Reading a minibinder's interface with zinc finger protein ubi-d4 B-like

The surface this binder covers on zinc finger protein ubi-d4 B-like, a metazoan protein, is mostly loops, with a few strand and helix residues. It mixes acidic side chains with nonpolar patches of phenylalanine, leucine and proline. The binder has 88 residues in three helices and lays the second helix across this surface.

Target sequence: LKGFLHSFSRSAPKKGPNGLALPNDYCDFCLGDSTMNQKTGQSEGLVSCSDCGRSGHPTCLQFTPVMMAAVKTYRWQCIECKCCNVCGTSENDDQLLFCDDCDRGYHMYCLSPPMTEPPEGSWSCHLCLVLLKDKASIYQQNQGSGPE

Starting binder sequence: QEELIKEIEEIKAEIEKAIDEAAELYKKFSNLQRNEFRKLRSYFAHVFIEPQKQGIPIENIPGLSLEELLEIAEEILKELRELLKEAQ

This is the structural model for those sequences.
């Protein structure tokens, strides 16, 4: 499935004067614009992929407030454009973990030490462990402690 | 052709329902399950939703036949249902 989409080509994104993709003005997931999230009925700004311009409301993207703040600090890429923050490639995306605090991607085999099995709960990359310390998502997950 | 379009639209509606169910369970997913859900949702949007926003009928999507679209829709729905089953 993923390999098939990798070969599927759609129109190239339009680019602005700075070489970044022009942002789409609608959310991929609800089709609303910045004045209306069609799922919540509320006005909500969009976050846009630097590579392709695809956009989404943070609520539709399932972003936490921490992640919303973090994605404004770097050239954010949508899941289809995401590259590993270590090696810079998008290959083997079935091994690409996403940090639950900043949405950067990391191949499991690019980590130090390498991770041989995916994490069962929330995961935080090293940049966010340094920045957030005990507030990082990996320390705040609620695994198997009750019926909830 | 008309039967394939109808079948694709029926599966598309089931995918949308499955996506809504998975979104409600998102916080219960593991990291791997969240990544898979996000990939499936983006995949669905890229193939089926983006052309709709651009006014392109499904029979005119460049590079994909109706038979290929049906296969993609069936695979997306299958994987979403497996994800939902694992979360229950």
């Amino acid at each position: 499935l993923k390999g098939f989409l990798h070969s599927f080509s759609r129109s190239a994104p339009k680019k602005g004067p700075n070489g970044l993709a022009l942002p789409n003005d609608y959310c991929d997931f609800c089709l609303g614009d910045s004045t209306m999230n069609q799922k919540t009925g509320q006005s909500e700004g969009l976050v846009s992929c630097s590579d392709c311009g695809r956009s989404g409301h943070p609520t539709c993207l399932q972003f936490t407030p921490v992640m919303m703040a973090a994605v404004k600090t770097y050239r954010w890429q949508c899941i289809e454009c995401k590259c590993c923050n270590v090696c810079g490639t998008s290959e083997n995306d079935d091994q690409l973990l996403f940090c639950d605090d900043c949405d950067r991607g990391y191949h499991m085999y690019c980590l130090s030490p390498p991770m041989t099995e995916p994490p069962e709960g929330s995961w935080s990359c090293h940049l966010c462990l340094v920045l957030l310390k005990d507030k990082a998502s990996i320390y705040q997950q609620n695994q198997g402690s009750g019926p909830e | 052709q008309e039967e394939l379009i109808k079948e694709i639209e029926e599966i598309k509606a089931e995918i949308e329902k499955a996506i809504d169910e998975a979104a409600e369970l998102y916080k219960k997913f593991s990291n791997l399950q969240r990544n898979e859900f996000r990939k499936l949702r983006s995949y669905f949007a890229h193939v089926f939703i983006e052309p709709q926003k651009q006014g392109i009928p499904i029979e005119n999507i460049p590079g994909l036949s109706l038979e290929e679209l049906l296969e993609i829709a069936e695979e997306i729905l299958k994987e979403l249902r497996e994800l939902l089953k694992e979360a229950q």

All structures and binding effects here are computed, not measured, and may be mistaken. Each step mutates the incumbent, the best design so far, and compares the variant with it. Mutations always refer to the binder.

Step 1. Problem: Binder E75, in helix 3, rests against target L1. What does E75V do? Solution: Predicted affinity is about the same, and the starting design remains the incumbent. Valine also touches target L1, which suggests that this contact does not need the charge.

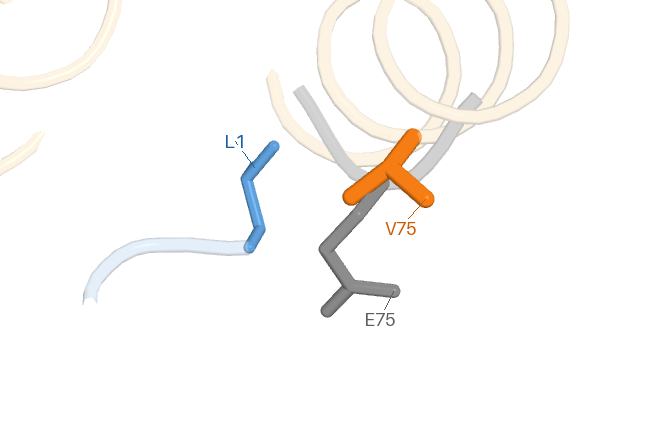
E75V beside target L1, with the old side chain gray, the new one orange and the target's residues blue. The close-ups each come from a single predicted structure, whose polar contacts are dashed; some don't hold up in repeat predictions, and the text doesn't count them.

Step 2. Problem: Binder Y26, in helix 1, touches target Q62. In helix 2, Y43 lies against target L1 and L5, while H46 touches target R10 and hydrogen-bonds to target R54 and E80. How does Y26F/Y43K/H46M fare? Solution: The predicted loss is large, and the variant is dropped. It has no reliably modelled placement on the target. Removing a hydroxyl, an aromatic ring or histidine's hydrogen bonds could each contribute.

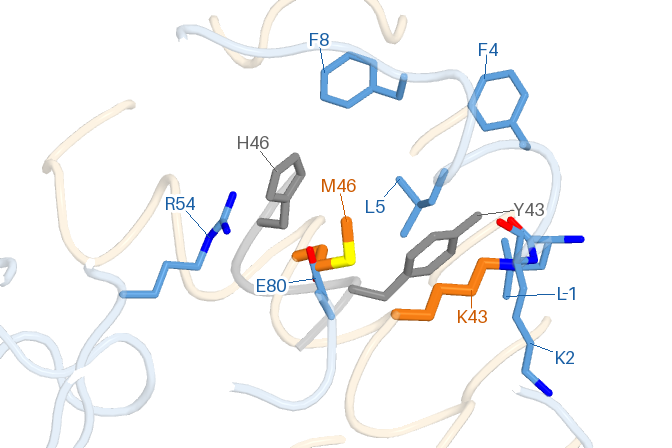
H46M and Y43K overlaid on the incumbent's pose, near target L1, L5, R54 and E80.

Step 3. Problem: Binder S30, in the loop before helix 2, only grazes target E120. What follows from S30Y? Solution: Predicted affinity is much lower, so serine stays. The bound arrangement is too uncertain to show new contacts, but a bulky ring may be hard to fit into this turn.

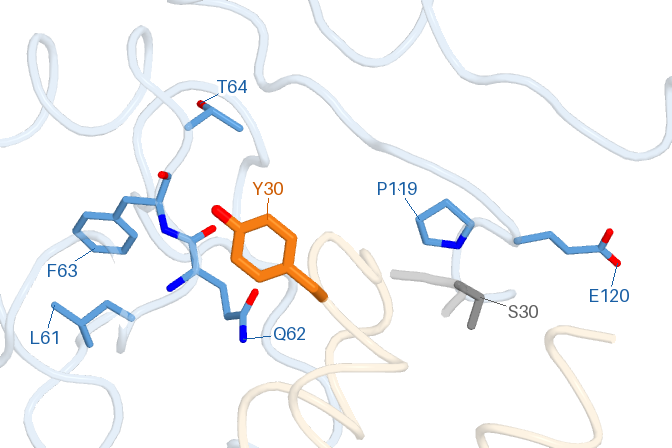
S30Y overlaid on the incumbent's pose, near target Q62, P119 and E120.

Step 4. Problem: In helix 2, binder N31 hydrogen-bonds to target D100 and the backbone of target F98. Binder R38 touches target F98 and pairs with target D103, while binder K39 meets target I79 and the backbone of target D93. What comes of N31D/R38K/K39R? Solution: A large predicted loss leaves the incumbent in place. No dependable pose emerges. Aspartate might repel target D100, though its effect cannot be separated from the other mutations.

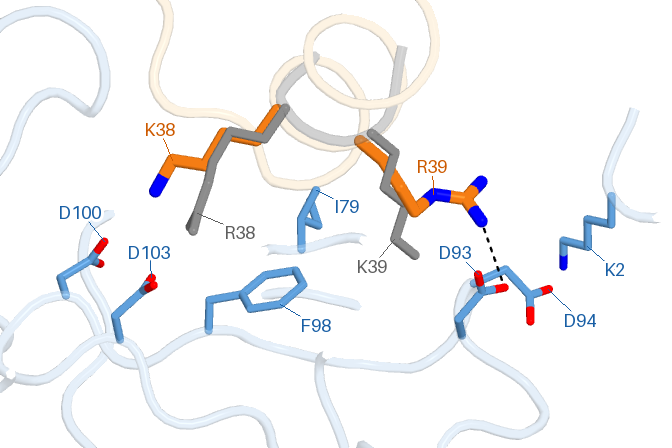
K39R and R38K with target I79, D93, F98 and D103.

Step 5. Problem: Binder S30 still sits at the edge of target E120. How does S30E compare? Solution: Predicted affinity is far lower, and the mutation is discarded. The complex cannot be modelled with confidence. Repulsion from target E120 is plausible, but the result with uncharged tyrosine suggests that charge is not the only constraint here.

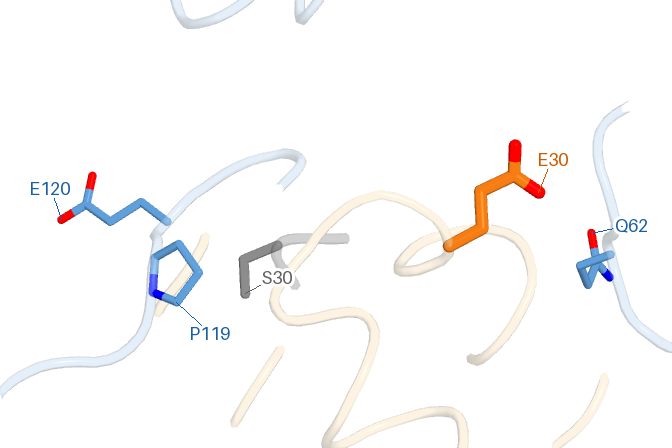
S30E overlaid on the incumbent's pose, near target Q62, P119 and E120.

Step 6. Problem: Binder Y26 leans on target Q62. What happens with Y26F alone, which removes just the hydroxyl? Solution: The predicted loss is large, and tyrosine is retained. The variant's position on the target is unresolved. This mutation could suffice to explain step 2, although the original packing contact does not reveal why the hydroxyl matters.

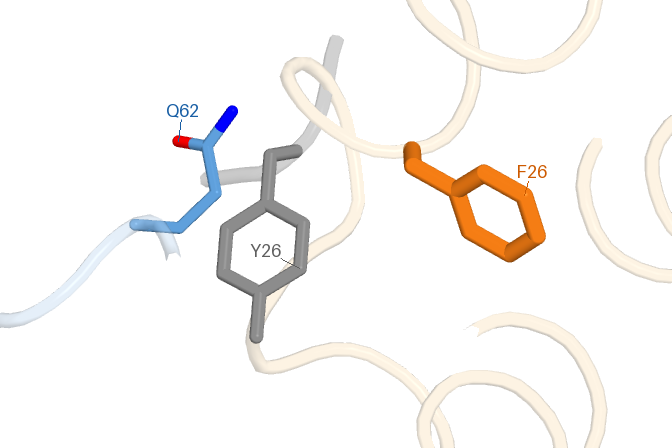
Y26F overlaid on the incumbent's pose, beside target Q62.

Step 7. Problem: Binder K53, late in helix 2, lies against target Y26. What is the effect of K53F? Solution: Predicted affinity hardly changes, and the incumbent stands. Phenylalanine settles against target L31 instead, apparently trading one packing contact for another of similar worth.

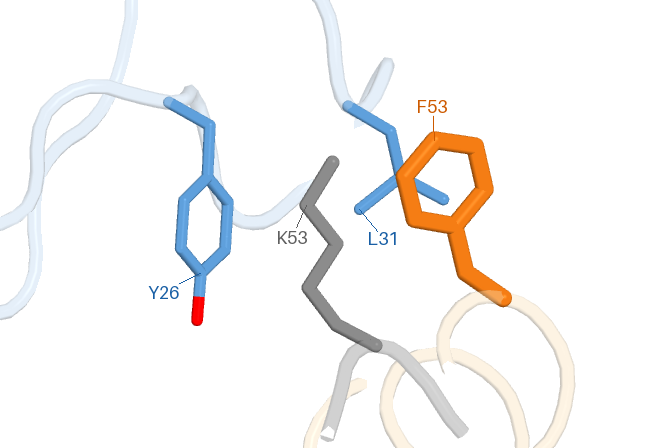
K53F with target Y26 and L31.

Step 8. Problem: Binder R41, in helix 2, touches target F29 and hydrogen-bonds to the backbone of target C60. Binder K53 meets target Y26, and L69 in binder helix 3 has no lasting target contact. What does R41Q/K53R/L69Q bring? Solution: Predicted affinity is higher, and all three mutations enter the incumbent. Binder Q41 keeps arginine's contacts, while R53 hydrogen-bonds to target Y26 and lies against both it and target L31. Binder E50 loses its salt bridge to target R54 and comes near the like-charged target D28. The flat, hydrogen-bonding tip of the new arginine may explain the gain, but no variant isolates it.

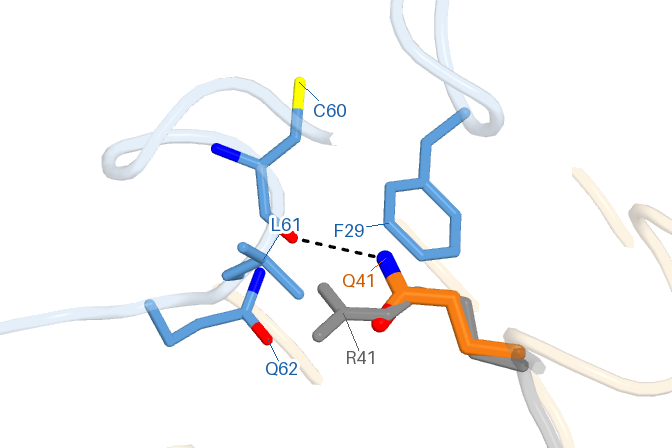
R41Q with target F29, C60, L61 and Q62.

Step 9. Problem: Binder K27, near the end of helix 1, makes no persistent contact with the target. Does K27P change anything? Solution: It gives a predicted gain and is carried forward. Proline makes no steady contact either, but the interface shifts: binder S30, R34 and K39 now press on target G121, D100 and F98, respectively. Binder L32, N35 and R38 give up their respective contacts with target L97, L96 and F98. Proline restricts the backbone, so it may reshape the turn into helix 2.

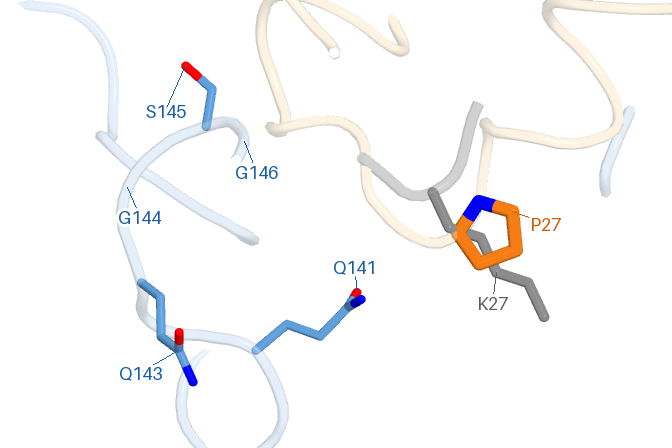
K27P with target Q141, Q143, G144, S145 and G146.

Step 10. Problem: Binder S30 now rests on target G121. Where does S30N lead? Solution: Predicted affinity is essentially level, so serine remains. Asparagine keeps the contact with target G121. A compact, neutral, polar side chain seems acceptable here, although tyrosine and glutamate were tested on a different incumbent.

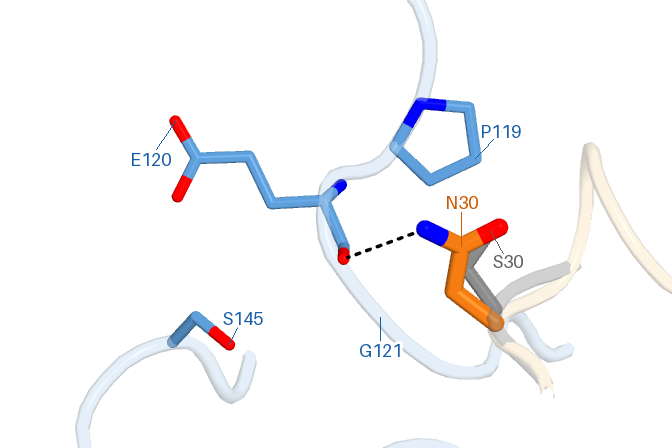
S30N with target P119, E120, G121 and S145.

Step 11. Problem: Binder A87, at the end of helix 3, sits away from the target. What does A87G do? Solution: There is no clear predicted gain or loss, and alanine stays. Glycine is also out of contact. It tends to loosen helices, but that probably costs little so near the chain's end.

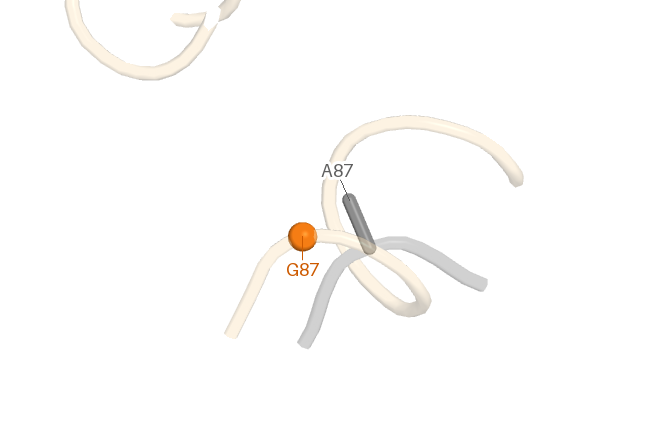
A87G, with no target residue close enough to draw.

Step 12. Problem: In helix 1, binder A23 brushes target Q62 and binder P27 has no steady partner. Binder K39 touches target I79 and F98 and hydrogen-bonds to the backbone of target D93. How does A23L/P27I/K39R perform? Solution: Predicted affinity is much lower, and the incumbent holds. Leucine meets target Q62, isoleucine finds no partner, and arginine adds a salt bridge to target D93 but leaves target F98. Binder D20 loses its salt bridge to target K39. The packing gained in step 9 disappears, so removing proline is a plausible cause, though not an isolated one.

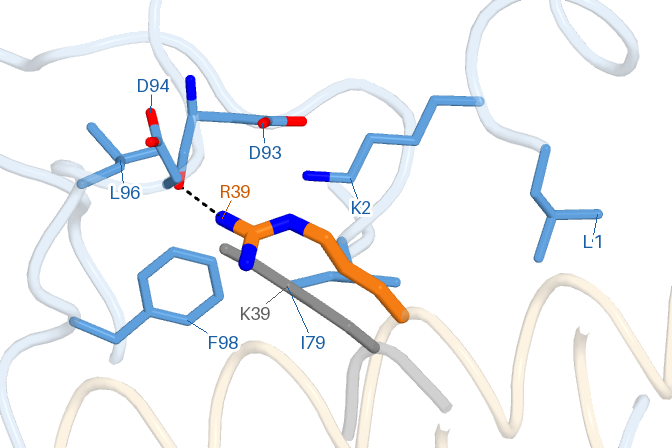
K39R with target I79, D93, D94 and F98.

Step 13. Problem: Binder E16, in helix 1, skims target K39. In helix 2, L32 rests on target P118, and Q41 engages target F29 and the backbone of target C60. What results from E16K/L32E/Q41I? Solution: The variant is set aside with a large predicted loss. Lysine reaches target L31, but glutamate holds no steady contact. Isoleucine touches target D28 and F29, and its side chain cannot hydrogen-bond to target C60. Losing that bond or the nonpolar contact with target P118 may be responsible.

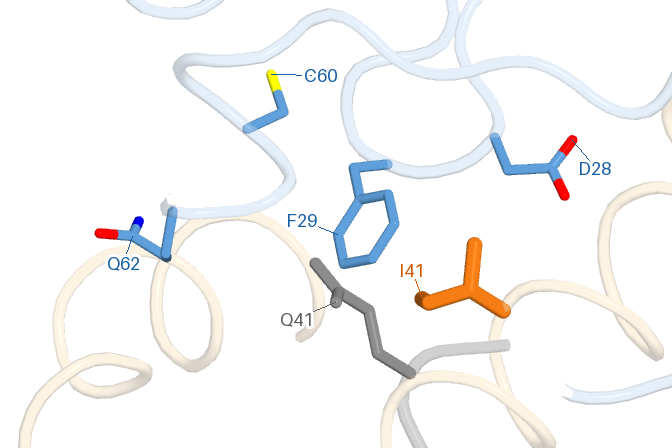
Q41I with target D28, F29, C60 and Q62.

Step 14. Problem: Binder Y43 now only just reaches target E80, binder loop residue P62 has no regular partner, and E79 in helix 3 touches target L1. What about Y43F/P62V/E79L? Solution: Predicted affinity is roughly unchanged, and none is kept. Phenylalanine lies against target L1 and L5, valine grazes target F8, and leucine has no lasting contact. These changes may offset each other or simply matter little.

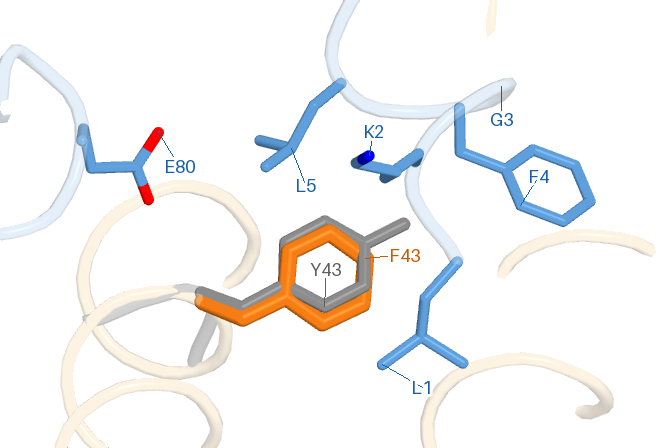
Y43F with target L1, F4, L5 and E80.

Step 15. Problem: Binder N31 hydrogen-bonds to target F98, D100 and G121 and nestles against target P119 and W123. Binder S42, in helix 2, hydrogen-bonds to target E80, while binder loop residue I61 has no steady contact. What does N31K/S42K/I61T yield? Solution: Predicted affinity is far lower, so the incumbent continues. Binder K31 and K42 form salt bridges with target D100 and D28, respectively, and threonine stays uninvolved. However, contacts with target G121, S122 and W123 are lost. Long lysines may disturb a close fit by more than their charge pairing repays.

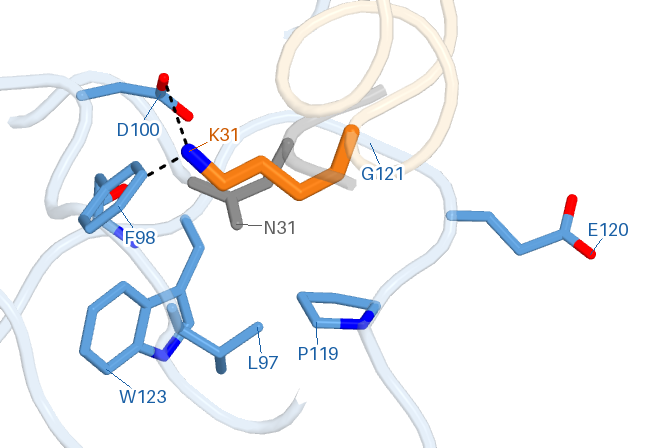
N31K with target F98, D100, P119, G121 and W123.

Step 16. Problem: Binder N31 links target F98 and D100 to the target loop around G121, and binder L32 touches target P118. Binder R38 meets target I79 and pairs with target D103. How does N31Q/L32K/R38K turn out? Solution: Predicted affinity stays about even, and the incumbent is kept. Glutamine still hydrogen-bonds to target D100 and G121 and touches target W123. The lysines preserve the contact with target P118 and the salt bridge to target D103. Each replacement seems able to do much of its predecessor's job, which makes R38K a less likely cause of the loss in step 4.

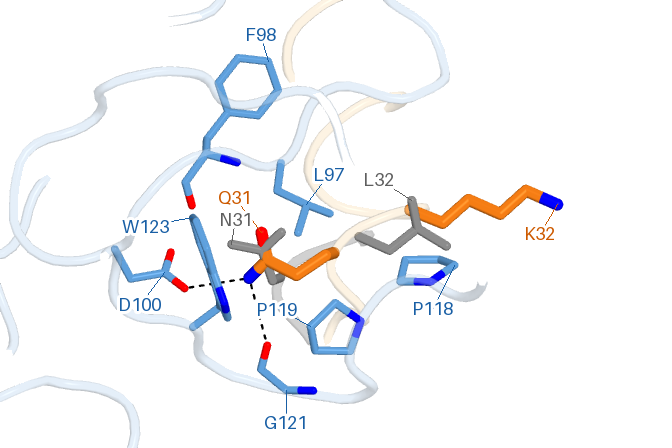
N31Q and L32K with target D100, P118, P119, G121 and W123.

Step 17. Problem: Binder S30 touches target G121, N35 in helix 2 rests on target F98, and binder S42 hydrogen-bonds to target E80. What is the effect of S30L/N35H/S42H? Solution: The result is a predicted loss, and the variant is not adopted. Leucine shifts to target E120. Binder H35 spreads over target I79, D93, L96 and F98, while binder H42 touches target I79 without bonding to target E80. Binder N31 loses hold of target G121 and W123, so the larger side chains may displace useful contacts even as they add others.

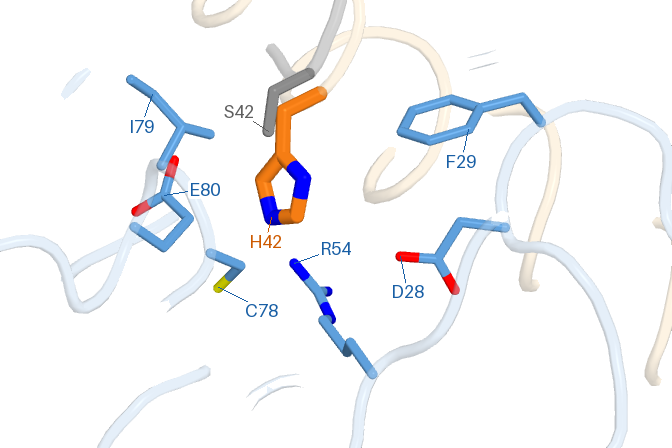
S42H with target D28, F29, R54, I79 and E80.

The best design overall is the incumbent from step 9, carrying K27P/R41Q/K53R/L69Q. Its predicted affinity is much higher than the starting design's, and its interface is modelled with confidence.

Final binder sequence: QEELIKEIEEIKAEIEKAIDEAAELYPKFSNLQRNEFRKLQSYFAHVFIEPQRQGIPIENIPGLSLEEQLEIAEEILKELRELLKEAQ

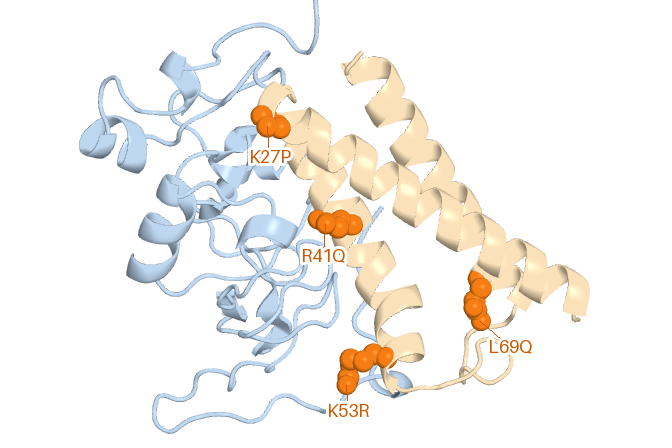
The whole final complex, with the target pale blue, the binder pale orange and side chains that differ from the start as orange spheres.

The predictions favor a binder whose second helix carries the interface. Position 31 suits a neutral amide that bonds to target D100, and position 32 a chain that can lie on target P118. Basic residues at 38 and 39 reach target D103 and the backbone of target D93. Position 41 suits a hydrogen-bond donor for the backbone of target C60, and 42 a small polar group for target E80. Glutamine at 41 and arginine at 53, against target Y26 and L31, are favored as a set with glutamine at 69. Ahead of this helix, the predictions favor tyrosine at 26, proline at 27 and a compact, neutral residue at 30.

The clearest things to avoid are phenylalanine at binder position 26 and tyrosine or glutamate at 30. Charge at 31, glutamate at 32, arginine at 39, isoleucine at 41 and bulk at 42 are suspect, though seen only in combinations. Added salt bridges bring no predicted gain in variants that also loosen the fit around target G121.